# Side-chain swaps in an antibody Fv against a Haloprofundus ArsR family regulator

The surface this antibody covered on its target, an ArsR family transcriptional regulator from Haloprofundus, ran from a charged helical patch, across a short proline-containing loop, to neighbouring strands carrying an aspartate and an arginine. All structures and outcomes here were computed rather than measured, with each swap's effect inferred from a predicted complex.

Target sequence: MNGPTATNSPEATELDADEWNELFDALAVDRRRTVLLELVERGAPLSVDALAEAVFERHGPGADAPHAESTAGIECLRIELYHVDLPKLAAADLVAFDEETQRASATERTAASAELLDGLR

Starting Fv: VH: EVQLVESGGVVVQPGGSLRLSCAASGFTFSSYLSSWVRQAPGKGLEWVSLISPTSSFIYYADSVKGRFTISRDNSKNSLYLQMSSLRAEDTALYYCASVKDSGVGYSGEYMDVWGKGTTVTVSS VL: DIQMTQSPSSLSASVGDRVTITCQASQVIRKMLNWYQQKPGKAPKLLIYDASKLHTGVPSRFSGSGSGTDFTFTISSLQPEDIATYYCQQGYATPRTFGPGTKVDIK

Predicted complex (target, then binder):
């Protein structure tokens, strides 16, 4: 892979060194990659609750996991997504996060980079 | 008491412009996503556009992208569809709908409340 | 785009009959499938969301099931007021596509 270069890029899709490091840091965690791929696949604003469920479904067997255990796990994910993951993704300009309505969507930067994101699974 | 009422549908020539309105009453409009759905004469339902409660997220069907603009004014409990470069295939009954998802569990979006529709006819 | 198909395109049945309509998505949509009823000359009305959840005020003779790509809608005992066209719709991804509809008539 060619390293980052200092260039006069006219488009948002090219990254300088700091932007590349933010992207890598944001994508280092499986949970955050799952969130981004779900948002790109759905092409829609998703609630924190919906994202937590999507993350839980990718980690667990079957859709009918025991109610009490699934509820607790999803609640923990909801808290971490709201307070940690979505803010980190928003800081990297990978999601637009509406904290008031607790909804997020992939930015154009993320949608345009979907093939790269799929390769990092 | 929950109600959506569309207006503004008329006969218009190809290439023309038109703005549809939808007035909401009997519920907290500002809490819902909103959508336009159309139905050509004798045909099925076609999703057109979606707007989030704060207008932070907006989506269009490919068939209307670049020609139609969805917007909302929560202070007036109103949803709008600005249509331009109209084509014969845009002829339809246009519905507005409030859109909901469950905040609990793994759920998709669904159209909870529908208006009665307003007719747009694109004819020379 | 996710293509939605329905079967049959139309049917006629007697009052009291069990009616079954199927819907298929071109890709997995989990349980994010909705069913709408449209009576002649009227706006669509939501009956079922998330494959099987009955919307408020909808009679219990209506039910839905399925997951993934294959979904079923059932009227357990057809009533005269159920004459309508029934549409499935995926609420999973943009664009939120509808099926072509199934017209239900009384014999």
């Amino acid at each position: 892979m060619n390293g980052p270069t200092a260039t006069n890029s006219p488009e948002a899709t090219e990254l300088d060194a700091d932007e590349w490091n933010e992207l890598f840091d944001a994508l280092a965690v499986d949970r955050r990659r799952t969130v981004l791929l779900e948002l790109v696949e759905r092409g829609a604003p998703l609630s924190v609750d919906a994202l937590a469920e999507a993350v839980f479904e990718r980690h667990g067997p079957g859709a009918d996991a025991p109610h009490a255990e699934s509820t607790a796990g999803i609640e923990c994910l909801r808290i971490e997504l709201y307070h940690v993951d979505l803010p980190k993704l928003a800081a990297a300009d990978l999601v637009a996060f509406d904290e008031e309505t607790q909804r997020a969507s992939a930015t154009e930067r993320t949608a345009a980079s979907a093939e790269l994101l799929d390769g990092l699974r | 008491e929950v109600q959506l009422v569309e207006s503004g549908g008329v006969v218009v020539q190809p290439g023309g412009s038109l703005r549809l309105s939808c007035a909401a009453s009997g519920f907290t409009f500002s809490s819902y996503l909103s959508s336009w759905v159309r139905q050509a004469p004798g045909k099925g339902l076609e999703w057109v556009s979606l707007i989030s409660p704060t207008s932070s997220f907006i989506y269009y069907a490919d068939s209307v992208k670049g020609r139609f603009t969805i917007s909302r004014d929560n202070s007036k409990n109103s949803l709008y569809l600005q249509m331009s470069s109209l084509r014969a295939e845009d002829t339809a009954l246009y519905y507005c709908a409030s859109v909901k998802d469950s905040g609990v569990g793994y759920s998709g979006e669904y159209m909870d409340v529908w208006g009665k529709g307003t007719t747009v006819t694109v004819s020379s | 785009d996710i293509q939605m198909t329905q079967s049959p395109s139309s049917l006629s049945a007697s009052v009291g009959d069990r009616v079954t309509i199927t819907c298929q998505a071109s890709q997995v949509i989990r349980k994010m499938l909705n069913w709408y009823q449209q009576k002649p000359g009227k706006a669509p009305k939501l009956l079922i969301y998330d494959a099987s959840k009955l919307h408020t005020g909808v009679p219990s003779r209506f039910s839905g099931s399925g997951s993934g790509t294959d979904f079923t809608f059932t009227i357990s005992s057809l009533q005269p007021e159920d004459i309508a066209t029934y549409y499935c719709q995926q609420g999973y991804a943009t664009p939120r596509t509808f099926g072509p509809g199934t017209k239900v008539d009384i014999k």

Numbering is sequential along each chain, not by an antibody scheme. Each trial was made on the best design so far, called the parent sequence, and compared with it.

## Heavy-chain L33→W and light-chain A93→E

Following heavy-chain L33→W and light-chain A93→E, predicted binding was sharply reduced. L33, in CDR-H1, had only grazed target P45 and R103, while A93, in CDR-L3, had rested against target R42. The variant could not be placed reliably on the target. Either larger side chain may have crowded the interface, but their effects could not be separated.

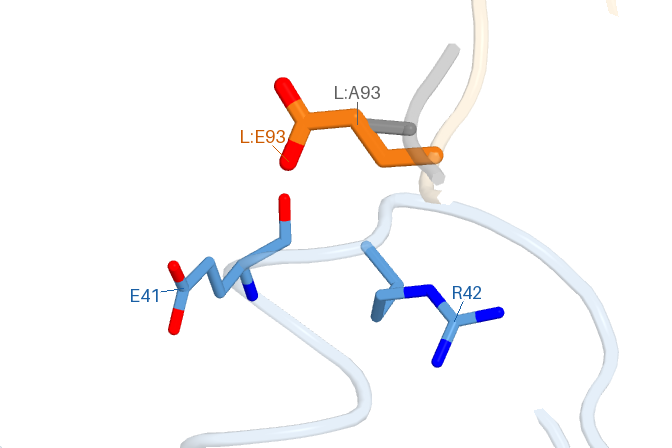
Light-chain A93→E, overlaid on the parent's pose near target E41 and R42, with the old side chain gray, the new one orange and target residues blue. Here and below, any dashes link polar atoms that lie close in one sampled model; a bond that most other predictions lack is treated as absent in the text.

## Heavy-chain F57→D

Heavy-chain F57→D was flagged as probably a far looser binder than the parent sequence. This CDR-H2 ring had lain against target P45, A96, D98, R103, A104 and S105, bridging the loop and strands. With aspartate, no dependable complex emerged. The swap likely removed a broad packing surface while putting a negative charge beside target D98.

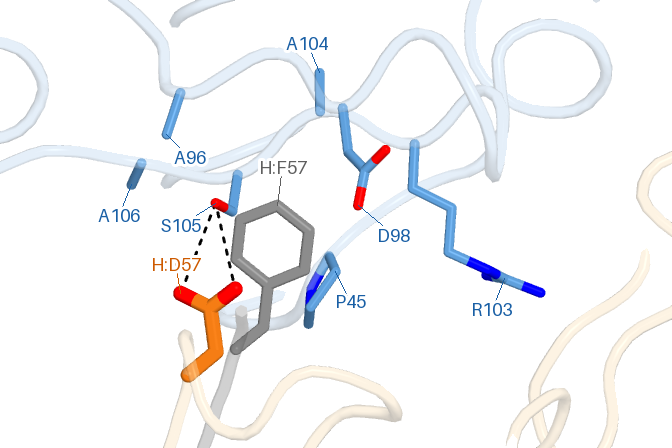
Heavy-chain F57→D among target P45, A96, D98 and R103 to A106.

## Light-chain T94→Y

Introduced into this binder, light-chain T94→Y was a large setback for predicted binding. T94, in CDR-L3, had made a backbone-to-backbone hydrogen bond with target R42 and also bonded to the backbone of target G43. The variant's position was uncertain. So close an approach between main chains plausibly suited a short hydroxyl side chain and left no room for tyrosine.

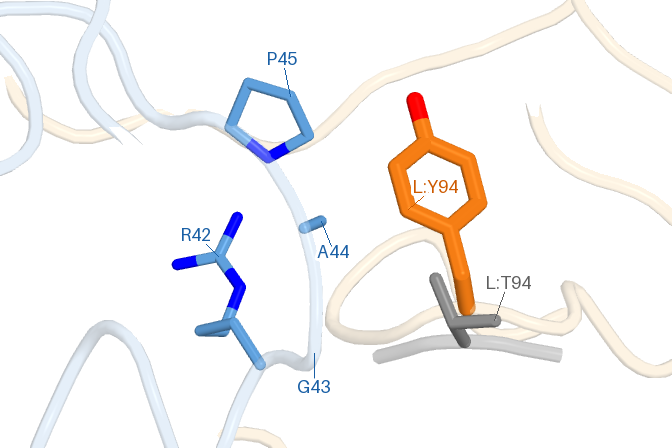
Light-chain T94→Y beside target R42, G43, A44 and P45.

## Heavy-chain Y106→F

In the heavy-chain Y106→F mutant, modelled binding was roughly preserved. The CDR-H3 tyrosine had hydrogen-bonded to target E38 and leaned on target E53 and A54, whereas phenylalanine only brushed E53. Those contacts apparently contributed little overall. With no gain, the swap was not kept.

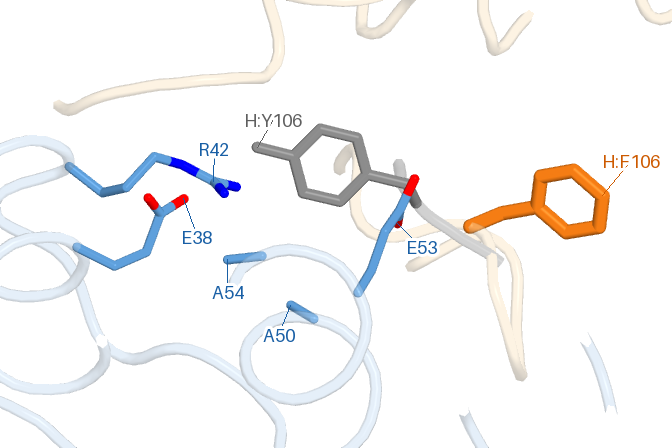
Heavy-chain Y106→F with target E38, R42, A50, E53 and A54.

## Heavy-chain S56→Y

Binding under heavy-chain S56→Y was predicted to stay about the same. The CDR-H2 serine had hydrogen-bonded to target D98, and tyrosine instead lay along target A96, F97 and D98. Added packing may have offset the lost polar contact. The parent sequence retained serine.

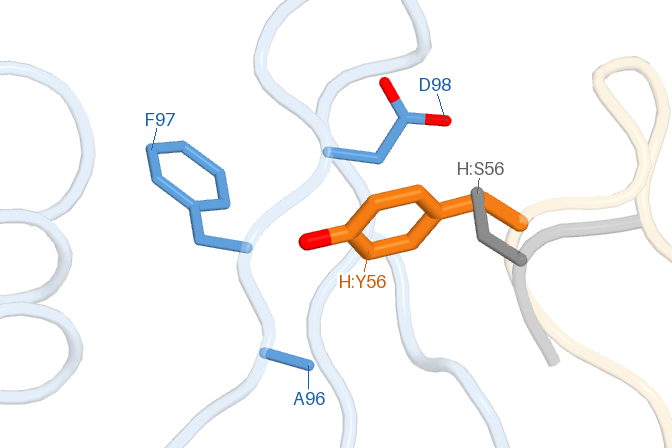
Heavy-chain S56→Y next to target A96, F97 and D98.

## Heavy-chain D101→V and light-chain Y92→F

The computed interaction between the target and the variant with heavy-chain D101→V and light-chain Y92→F suffered badly. D101, in CDR-H3, had formed a salt bridge with target R103. Y92, in CDR-L3, had sat against target E41 and R42, hydrogen-bonding to E41 and, through its backbone, to R42.

No trustworthy arrangement was found for the variant. Valine removed a charge and phenylalanine a hydroxyl, and either loss, or both, could have been responsible.

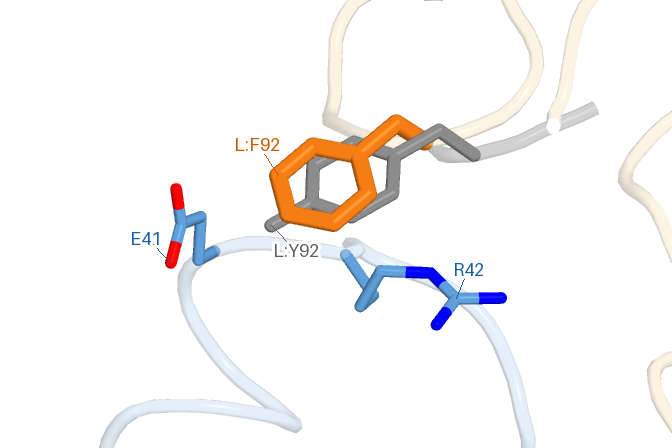
Light-chain Y92→F beside target E41 and R42.

## Light-chain Y92→G

Following light-chain Y92→G, expected binding fell steeply, and the Fv had no well-defined placement. Glycine could in principle still make the backbone hydrogen bond to target R42, but it offered no side chain to cover target E41 and R42. Lost packing, perhaps with a more flexible CDR-L3, was the likely cost.

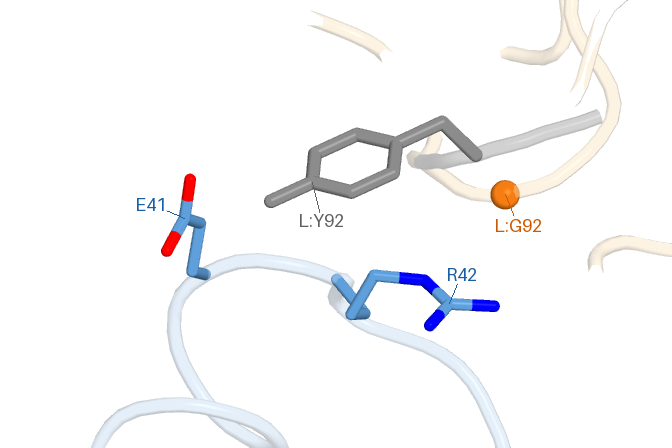
Light-chain Y92→G, overlaid on the parent's pose, with target E41 and R42.

## Light-chain R30→K

Light-chain R30→K was flagged as probably indistinguishable from the parent sequence in predicted binding. The CDR-L1 arginine had paired with target E38 while sitting near the like charge of target R42. Lysine formed salt bridges with target E38 and E57. Either positive side chain seemed to serve this acidic patch, and arginine stayed.

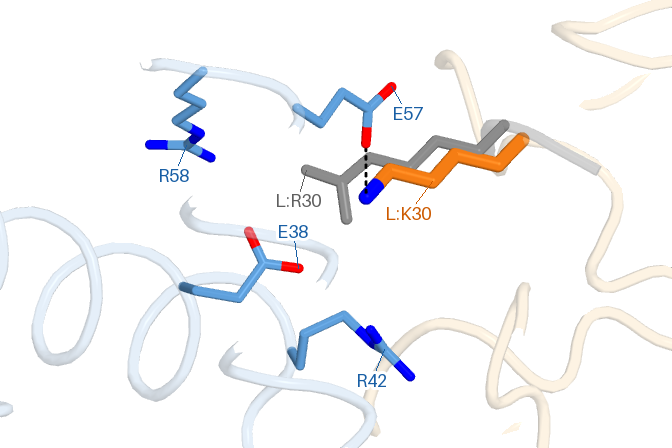
Light-chain R30→K with target E38, R42, E57 and R58.

## Light-chain A93→V and T94→N

Introduced together, light-chain A93→V and T94→N were a major setback for modelled binding. A93 had touched target R42, and T94 had hydrogen-bonded to the target backbone at R42 and G43. The variant gave no reliable complex to inspect. Valine's branching or asparagine's different geometry may have disturbed this close fit, though neither was tested alone.

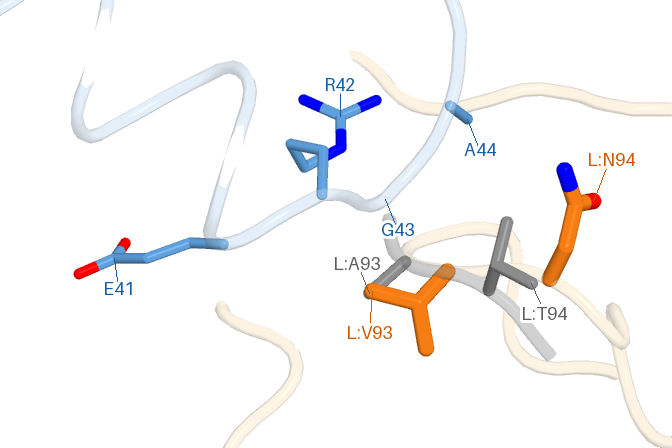
Light-chain A93→V and T94→N alongside target E41 to A44.

## Heavy-chain E109→F

In the heavy-chain E109→F mutant, predicted binding was greatly enhanced. The CDR-H3 glutamate had scarcely reached target P45, whereas phenylalanine settled against target A44, P45 and L46. That nonpolar stretch offered little to a carboxylate, which is costly to strip of water, so covering it with a hydrophobic ring probably explained the gain. The swap entered the parent sequence.

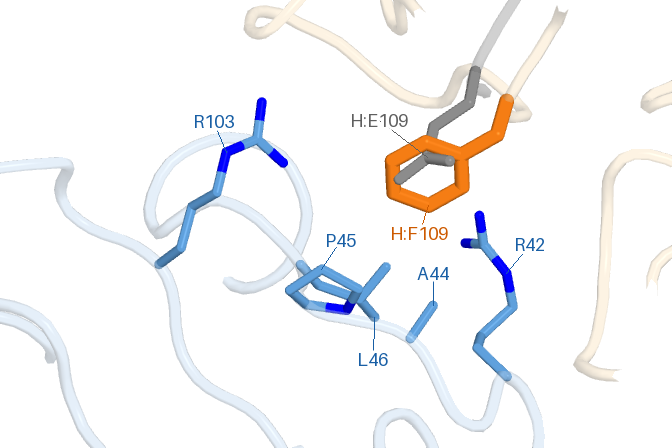
Heavy-chain E109→F with target R42, A44, P45, L46 and R103.

## Light-chain Y92→E

Binding under light-chain Y92→E was predicted to be severely impaired. In the updated parent sequence, Y92 still lay against target E41 and R42, with its backbone bonded to R42. The glutamate variant could not be positioned with confidence. Although an acid might have paired with target R42, it sacrificed the ring and may have been repelled by target E41.

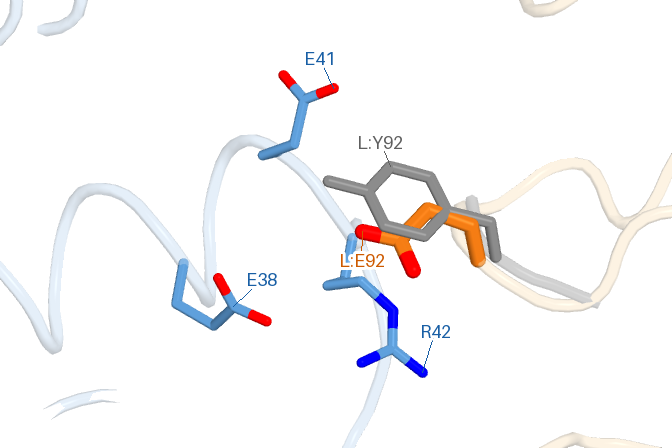
Light-chain Y92→E, overlaid on the parent's pose, near target E38, E41 and R42.

## Heavy-chain G103→D and light-chain M32→Q

The modelled interaction between the target and the variant with heavy-chain G103→D and light-chain M32→Q suffered heavily. G103, in CDR-H3, had made a backbone hydrogen bond to target S47, but aspartate held no consistent contact. In CDR-L1, methionine's packing against target R42 gave way to a hydrogen bond from glutamine.

Heavy-chain F109 also lost its contact with target L46, suggesting that CDR-H3 had shifted. The decline could not be assigned to either swap alone.

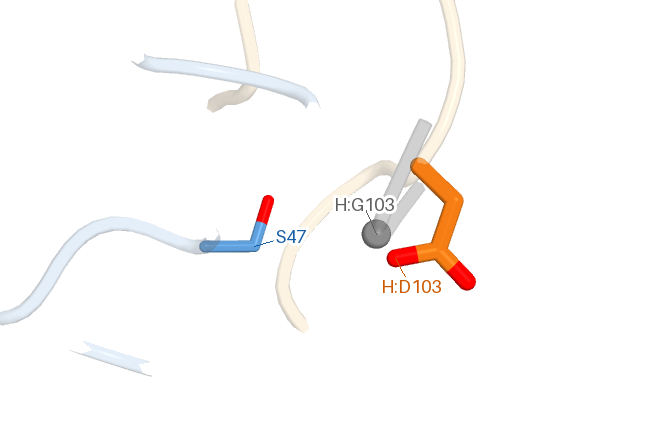
Heavy-chain G103→D near target S47.

## Heavy-chain F57→V

Following heavy-chain F57→V, computed binding was much reduced, and no convincing complex formed. Valine was still hydrophobic, but presumably too short to span target P45 and the strand residues around D98 and R103 as the ring had. Together with the aspartate result, this suggested that the position depended on a large, flat side chain.

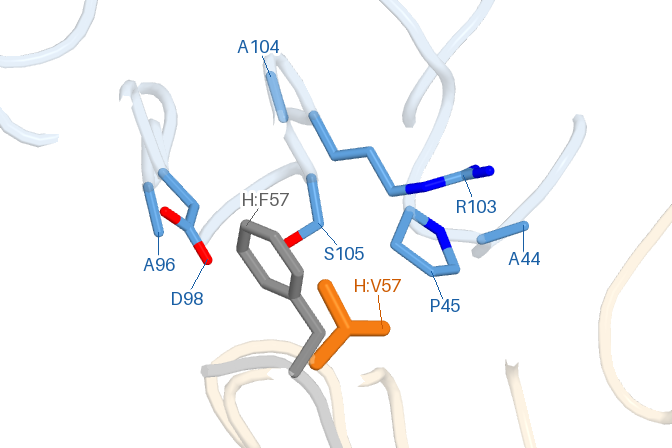
Heavy-chain F57→V, overlaid on the parent's pose, with target A44, P45, A96, D98 and R103 to S105.

## Heavy-chain Y106→G

Heavy-chain Y106→G was flagged in the prediction as probably tighter than the parent sequence. By this stage, tyrosine rested on target E53 and made a backbone hydrogen bond to it, while glycine only skimmed that residue. These contacts did not explain the gain. Glycine may have let CDR-H3 adopt a more favourable shape, which would fit the earlier neutral result with phenylalanine. The swap was carried forward.

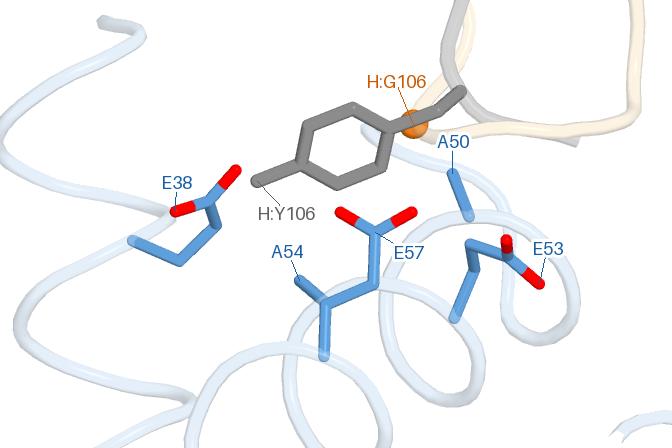
Heavy-chain Y106→G with target E38, A50, E53, A54 and E57.

## Light-chain Y92→H

Introduced into this binder, light-chain Y92→H was a setback for expected binding. Histidine retained the packing against target E41 and R42 and the backbone bond to R42, and it hydrogen-bonded to E41. Elsewhere, light-chain R30 gained a salt bridge with target E41, while heavy-chain L50 lost its contact with target P45.

The smaller ring may have reseated the Fv at the expense of nonpolar packing. Tyrosine was retained.

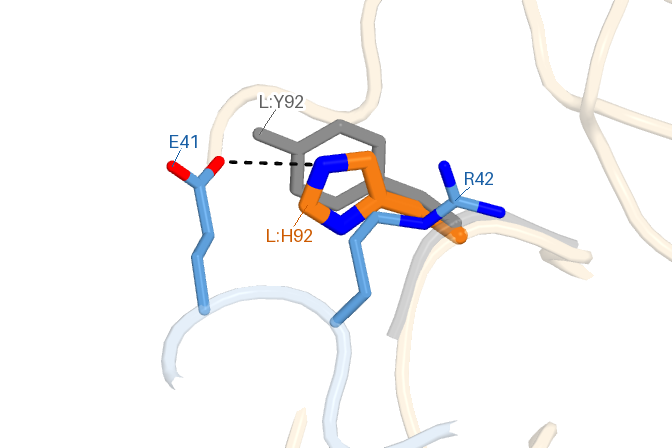
Light-chain Y92→H against target E41 and R42.

## Heavy-chain P53→E and light-chain R96→F

In the mutant with heavy-chain P53→E and light-chain R96→F, predicted binding was enhanced. The CDR-H2 proline had made no lasting contact, whereas glutamate lay against target T101 and R103 and formed a salt bridge with R103. In CDR-L3, arginine had only grazed target A44, and phenylalanine had no persistent target contact.

The salt bridge was the most visible explanation, but removing the light-chain charge or changing packing within the Fv could also have helped. Neither swap was isolated, and both were kept.

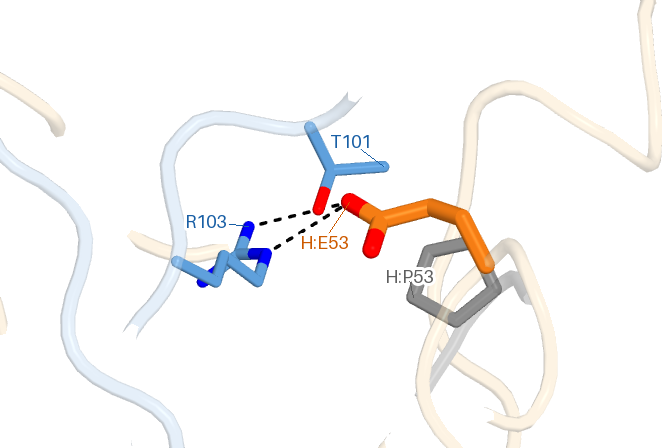
Heavy-chain P53→E with target T101 and R103.

## The resulting design

The best design carried heavy-chain P53→E, Y106→G and E109→F with light-chain R96→F, and its predicted binding ranked far above that of the starting Fv.

Final Fv: VH: EVQLVESGGVVVQPGGSLRLSCAASGFTFSSYLSSWVRQAPGKGLEWVSLISETSSFIYYADSVKGRFTISRDNSKNSLYLQMSSLRAEDTALYYCASVKDSGVGGSGFYMDVWGKGTTVTVSS VL: DIQMTQSPSSLSASVGDRVTITCQASQVIRKMLNWYQQKPGKAPKLLIYDASKLHTGVPSRFSGSGSGTDFTFTISSLQPEDIATYYCQQGYATPFTFGPGTKVDIK

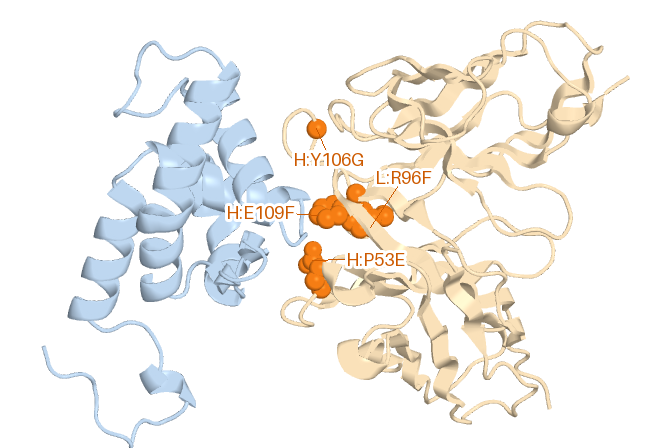
The whole final complex, with the target pale blue, the binder pale orange and side chains that differ from the start as orange spheres.

## What this target wanted from a binder

The predictions favoured aromatic cover around target P45, with heavy-chain F109 along target A44 to L46 and heavy-chain F57 reaching across to the strands. Around target R103, the preferred design placed acids at heavy-chain 53 and 101, although both positions were tested only in paired swaps.

At target E41 to G43, the models preferred tyrosine at light-chain 92, followed by the compact A93 and T94. Arginine or lysine at light-chain 30 suited target E38. Heavy-chain 56 accepted serine or tyrosine, and heavy-chain 106 fared better as glycine than as tyrosine.

The predictions argued against shrinking or acidifying heavy-chain F57 or light-chain Y92, and against bulk at light-chain 94. Paired swaps also suggested caution at heavy-chain L33 and G103 and light-chain M32. Where packing on the target's nonpolar loop was lost, new polar contacts did not appear to make up for it.